A phenylalanine just ahead of a terminal pair of glycines marked one edge of the binding site on the target, a ThiS family protein from Micrococcales.

Target sequence: MTEKTTADVRFFAGAAHAFGTSEQRVEFEGTTLGDLLEALRSGAISEAGPDAGEVLGRCSFLVNAVSENDPKARLVASEGGTIRVDVLPPFAGG

Starting nanobody: QVQLQESGGGLVQAGGSLRLSCAASGTTSPIIAMGWYRQAPGKERELVAGILHDGNADYADSVKSRFTISRDNAKNTVYLQMNSLKPEDTAVYYCAALAEDDPEDMYWGQGTQVTVSS

Modelled complex:
Amino acid sequence: MTEKTTADVRFFAGAAHAFGTSEQRVEFEGTTLGDLLEALRSGAISEAGPDAGEVLGRCSFLVNAVSENDPKARLVASEGGTIRVDVLPPFAGG
Amino acid sequence: QVQLQESGGGLVQAGGSLRLSCAASGTTSPIIAMGWYRQAPGKERELVAGILHDGNADYADSVKSRFTISRDNAKNTVYLQMNSLKPEDTAVYYCAALAEDDPEDMYWGQGTQVTVSS
């Protein structure tokens, strides 16, 4: 049995446009930021456009409002039991 | 609706300094990121510096070591300290923000002129 994680993902500006939505609850296999990113690249967001994976590669991330860009970082729920991930493109849109 | 108010632009001689300020209002939600862009005549608008809610900052290569971005979350205000200014820094500087209220759009200020004379 592979461990599954649920995160509330928000996409901002160009990332929202690339993924076709500004927010989505995502269930994925694994426990790390890298596992979430692989799910996002692999079609976890049905509205995602063809450039979403490339855009994602230029993004930075906040996990529970704290910068986190290490794909090995384990995602841990905040007080209140949720994992929040904000996906932020470079301000110039890459 | 988020509104951005810029100040601090002006005319300065090369080698001088300016400090830009931008205050955000019109929301009680956190501003996820704030930053500065600039646009010189005949050029595309470019990112100068950005800062996240947690204080993590990033800079364009052309301004690294000379410019410092900071924010005061209690005031929803971002600052750009610009040192060792060069004539090529001459541009209209725009404050920009990403907010939870409308995450698909960036909010923009009206711009403040910075002119660096030789």

Every structure and outcome here was computed, and none was measured. At the start, that target residue, Phe91, lay among binder Ala33, Tyr37, Leu47 and Leu98. The binder's CDR1 loop touched target Phe12 and Leu88, CDR2 met Leu62, Val66 and Ser67, and CDR3 reached Arg10, Ala13, His17 and Ser22. Each variant was built on the best design so far, called the template.

In the I32K, M34I and P103R variant, predicted binding was far weaker than in the template. No reliable complex emerged. Binder Ile32 had rested against target Phe12 and Leu88, a greasy surface that probably suited lysine poorly, although the other changes could also have been responsible.

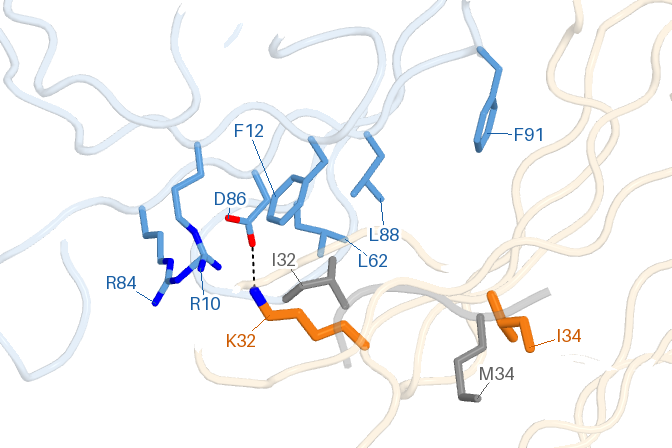
I32K and M34I near target Phe12, Leu88 and Phe91, with old side chains gray, new ones orange and target residues blue. Only one of the repeated predictions is pictured each time, with dashes for its possible hydrogen bonds; the text counts only contacts that most of the models share.

According to the prediction, the L52F, H53I and P103M variant bound better, and it became the template. Binder Phe52 kept target Leu62 and Leu88 and added Ser60, while binder Ile53 grazed Leu62 and Ala65. Binder Met103 retained proline's contacts, including a backbone hydrogen bond with target Ala13, and also reached Arg10. The larger ring and longer chain may have covered more surface.

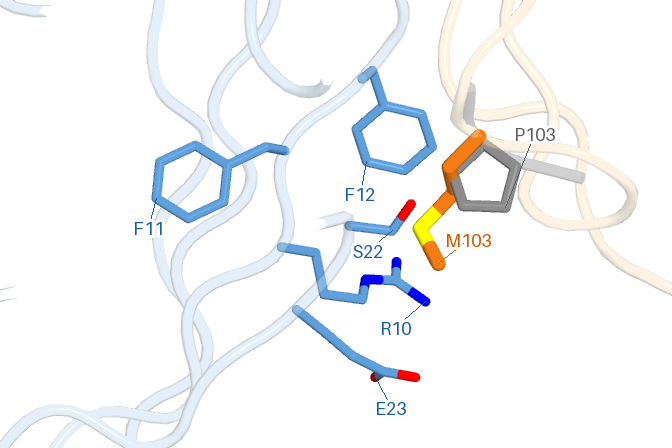
P103M beside target Arg10, Phe12 and Ser22.

Taking on D54E, N56Y and M106G brought a large loss of predicted binding. The variant could not be placed with confidence. In the template, binder Asp54 and Asn56 both hydrogen-bonded to target Ser67, and binder Met106 lay against target Phe91, so two regions were disturbed at once.

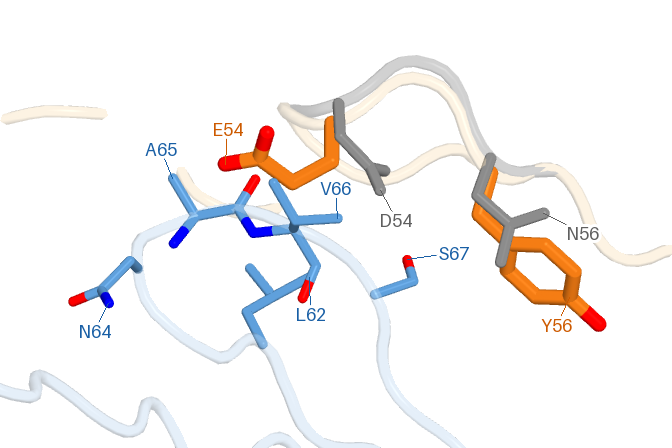
D54E and N56Y, overlaid on the template's pose, near target Val66 and Ser67.

With I32L, F52Y and I53M, modelled binding was weaker than in the template. Binder Leu32 exchanged target Leu88 for Leu62 and Asp86, and binder Met53 settled against Leu62 and Ala65. Binder Tyr52 hydrogen-bonded to target Ser60 but left Leu62, while binder Asn56 lost its bond to Ser67. The new contacts apparently did not repay those surrendered.

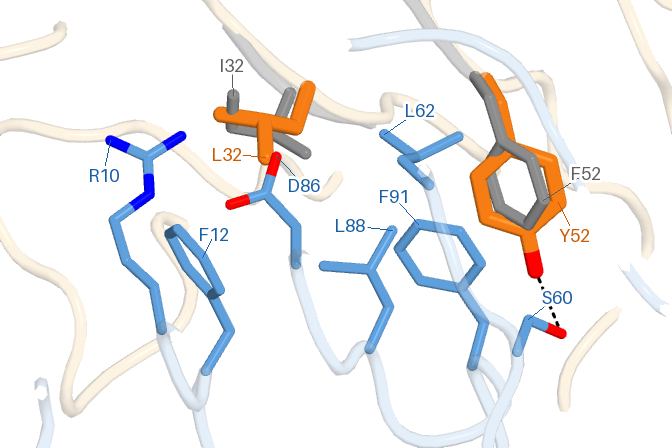
I32L and F52Y among target Phe12, Ser60, Leu62 and Leu88.

The A99E and E104I variant was predicted to bind worse than the template. Binder position 99 only brushed target Phe12 either way. Binder Ile104 lacked the backbone hydrogen bond that glutamate had made to target His17, and binder Tyr37 stopped packing against target Phe91. Either loss could have mattered.

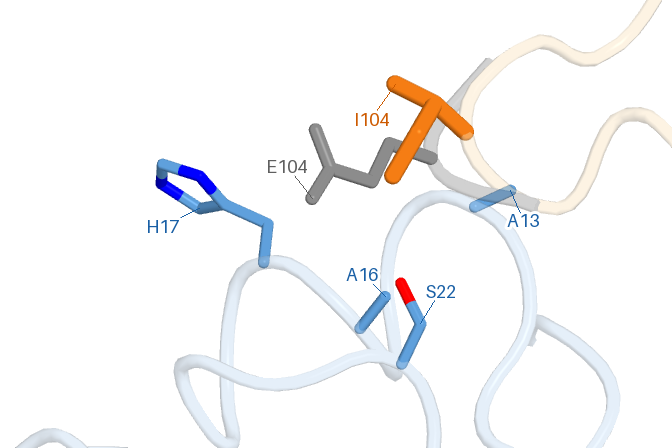
E104I near target Ala13, Ala16, His17 and Ser22.

Adopting I53H and M103P caused a large drop in computed binding. Both restored starting residues: binder His53 had no steady partner, and binder Pro103 kept the backbone bond to target Ala13 but no longer reached Arg10. Since binder Phe52 remained, at least one of its two companion changes evidently mattered.

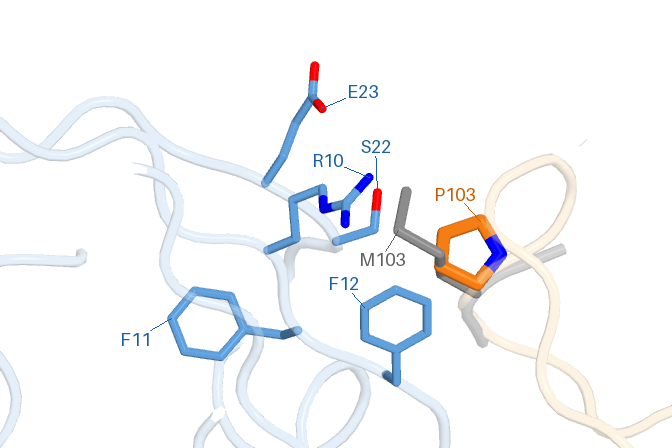
M103P beside target Arg10, Phe12 and Ser22.

In the G35A, G50H and D54Y variant, the expected hold on the target was far weaker. No dependable arrangement was found. Both binder glycines had sat at the edge of target Phe91, and tyrosine replaced the aspartate that bonded to target Ser67. Crowding or lost hydrogen bonds were plausible causes.

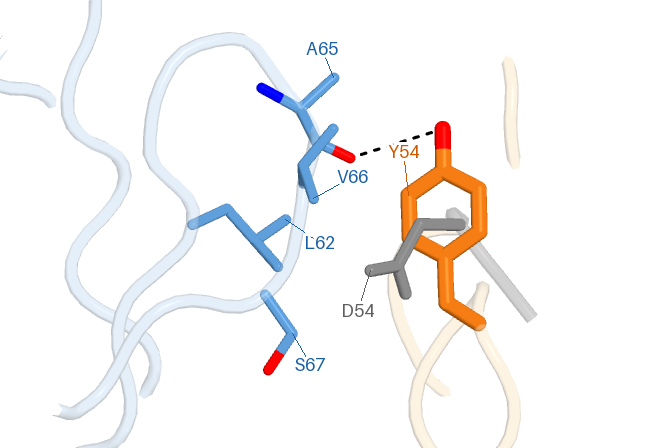
D54Y near target Val66 and Ser67.

The prediction had the L98D, E100T and E104D variant binding far worse than the template. Its placement was uncertain. Binder Leu98 had lain against target Phe12 and Phe91, where burying a carboxylate would probably be costly, and threonine could not reproduce the salt bridge from binder Glu100 to target Arg10.

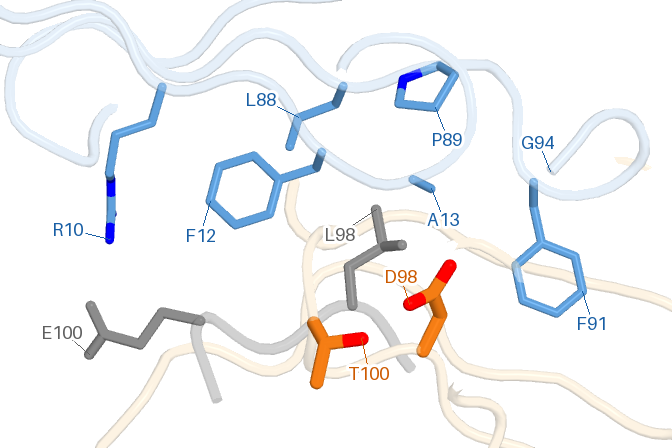
L98D and E100T near target Arg10, Phe12 and Phe91.

Introducing I53H, M103Y and D105W led to a large predicted loss of binding. There was no trustworthy structure to explain it. Bulky rings replaced binder Met103, which had fitted along target Arg10, Phe12 and Ser22, and binder Asp105, which had skimmed Ala13. The return of histidine may also have contributed.

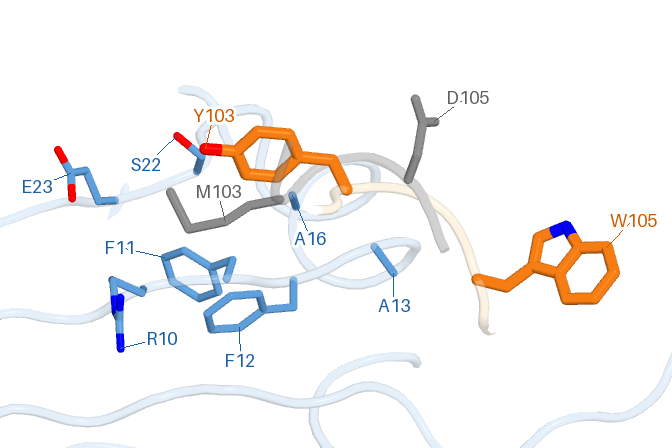
M103Y and D105W near target Arg10, Phe12, Ala13 and Ser22.

With F52Y, D54N and N56Y, computed binding was far weaker than in the template. The binder found no convincing position. Both of its hydrogen-bonding partners for target Ser67 had again been altered together, suggesting that this polar patch was sensitive, though the added hydroxyl at binder position 52 was another suspect.

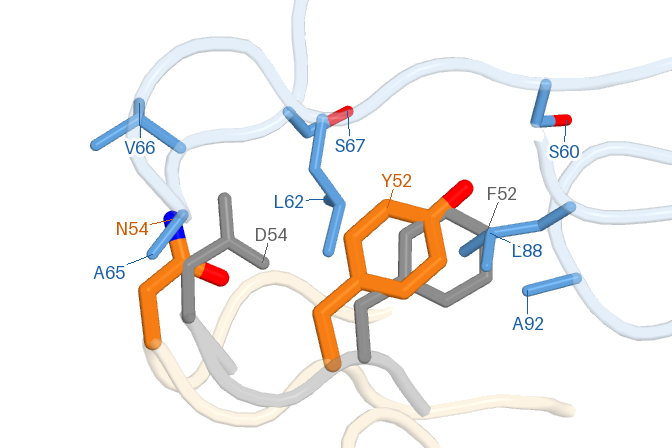
F52Y and D54N near target Ser60, Leu62 and Ser67.

By prediction, the M34L, D54I and L98N variant bound far worse. Its geometry remained unresolved. The changes put a hydrocarbon where binder Asp54 had bonded to target Ser67, and a polar amide where binder Leu98 had met two target rings, probably mismatching both sites.

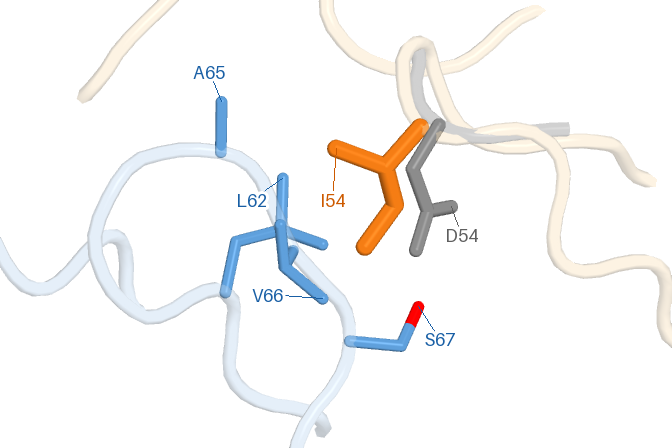
D54I, overlaid on the template's pose, near target Val66 and Ser67.

Taking on A33Q, D58K and M106E improved predicted binding, and all three were carried forward. Binder Gln33 kept alanine's contact with target Phe91, and binder Lys58 reached the same ring, whereas aspartate had made no steady contact. Binder position 106 shifted from target Phe91 to Ala13. Long polar side chains can pack through their carbon stems, which may have helped here.

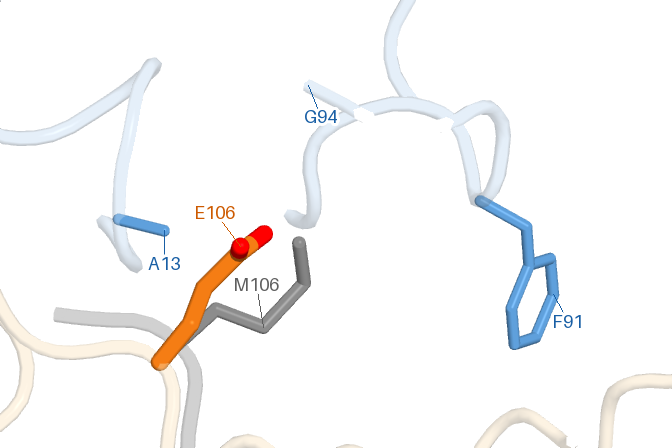
M106E near target Ala13, Phe91 and Gly94.

In the G35Q, N56H and L98I variant, modelled binding was weaker than in the new template. Binder Gln35 pressed against target Phe91, and binder Ile98 added target Ala13. However, binder His56 touched target Ser67 without asparagine's hydrogen bond, and binder Ile53 lost its packing against Ala65. Those losses may have outweighed the extra packing.

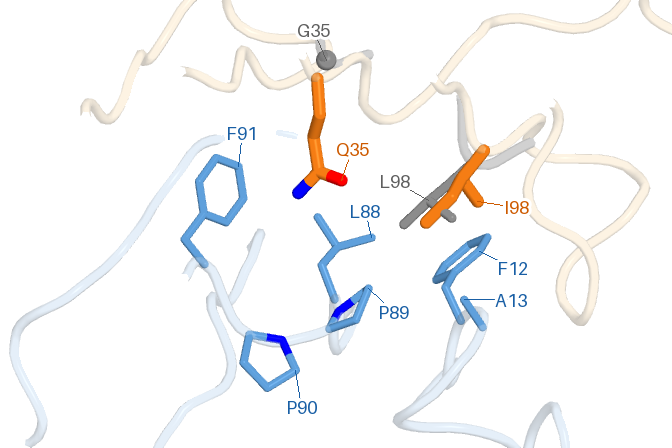
L98I and G35Q near target Phe12, Pro89 and Phe91.

The G50T and F52W variant was predicted to bind better and became the template. Binder Thr50 only skimmed target Phe91, and binder Trp52 kept Ser60 and Leu62 while giving up Leu88 and Phe91. Binder Leu98 picked up both, and binder Ala96 met Phe91. That target residue meanwhile lost binder Leu47, Lys58 and a hydrogen bond from Tyr37. The interface seemed to have resettled, but the contacts did not clearly explain the gain.

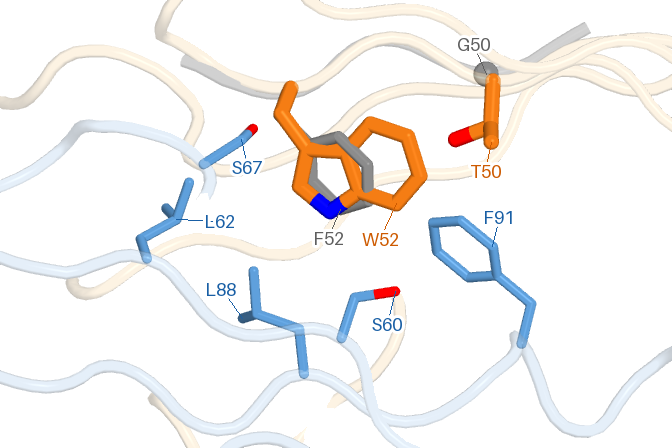
F52W and G50T near target Ser60, Leu62, Leu88 and Phe91.

Adopting I32V, D54E and A96G reduced computed binding. Binder Val32 and Glu54 preserved their predecessors' contacts, including the hydrogen bonds to target Ser67, so glutamate could fit there. Binder Gly96 scarcely reached target Phe91. The missing methyl group was the visible difference, though the effect of each change was not isolated.

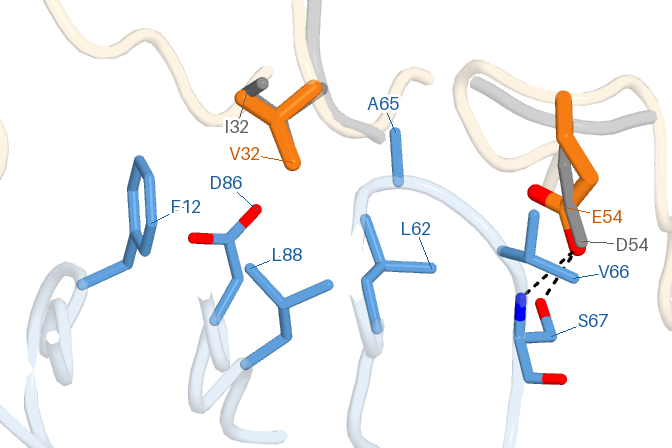
D54E and I32V near target Phe12, Val66, Ser67 and Leu88.

With E100D, M103P and E106M, predicted binding was far weaker than in the template. Binder Asp100 kept the salt bridge to target Arg10, but binder Pro103 again fell short of that arginine. Binder Glu106 had by now come to lie against target Ala13, Phe91 and Ala92, hydrogen-bonding to the Ala92 backbone, whereas methionine merely brushed Phe91. Binder Asn56, Leu98 and Trp108 also lost packing, suggesting a broad loosening.

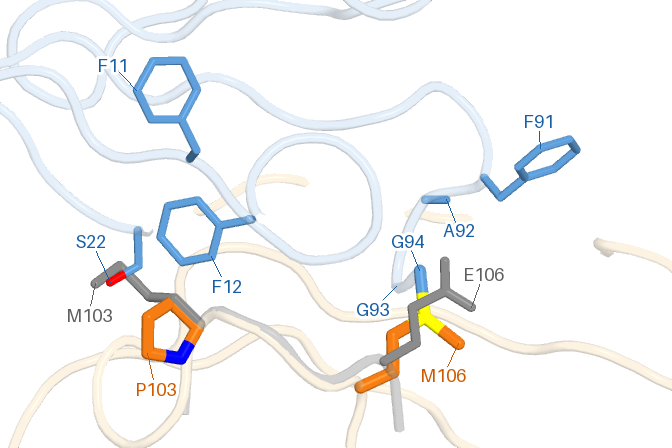
M103P and E106M near target Phe12, Ser22, Phe91 and Ala92.

The best design overall was the G50T and F52W variant, whose predicted binding far exceeded that of the start. Relative to the starting nanobody, it carried A33Q, G50T, L52W, H53I, D58K, P103M and M106E.

Final sequence: QVQLQESGGGLVQAGGSLRLSCAASGTTSPIIQMGWYRQAPGKERELVATIWIDGNAKYADSVKSRFTISRDNAKNTVYLQMNSLKPEDTAVYYCAALAEDDMEDEYWGQGTQVTVSS

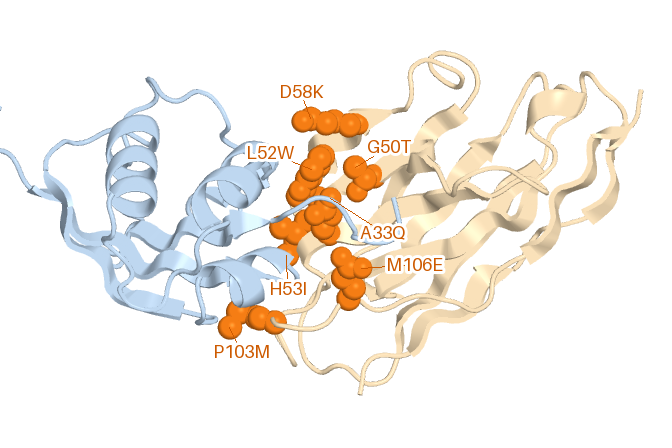
The final complex, with the target pale blue, the binder pale orange and side chains that differ from the start as orange spheres.

The predictions favored a hydrophobic centre with polar anchors around it, although changes always came in groups, so each preference remained an inference. At the centre, binder Ile32 and Leu98 covered target Phe12 and Leu88, and a large aromatic residue at binder position 52 covered Ser60 and Leu62. Binder Gln33, Tyr37, Ala96, Leu98 and Trp108 surrounded target Phe91.

At the rim, the favored pairings were binder Asp54 and Asn56 with target Ser67, binder Glu100 and a flexible Met103 with target Arg10, binder Glu104 with target His17, and binder Glu106 with the backbone of target Ala92. The predictions disfavored variants that put charged or polar groups at binder positions 32 or 98, replaced the short hydrogen-bonding pair at 54 and 56, or brought back histidine at 53 or proline at 103.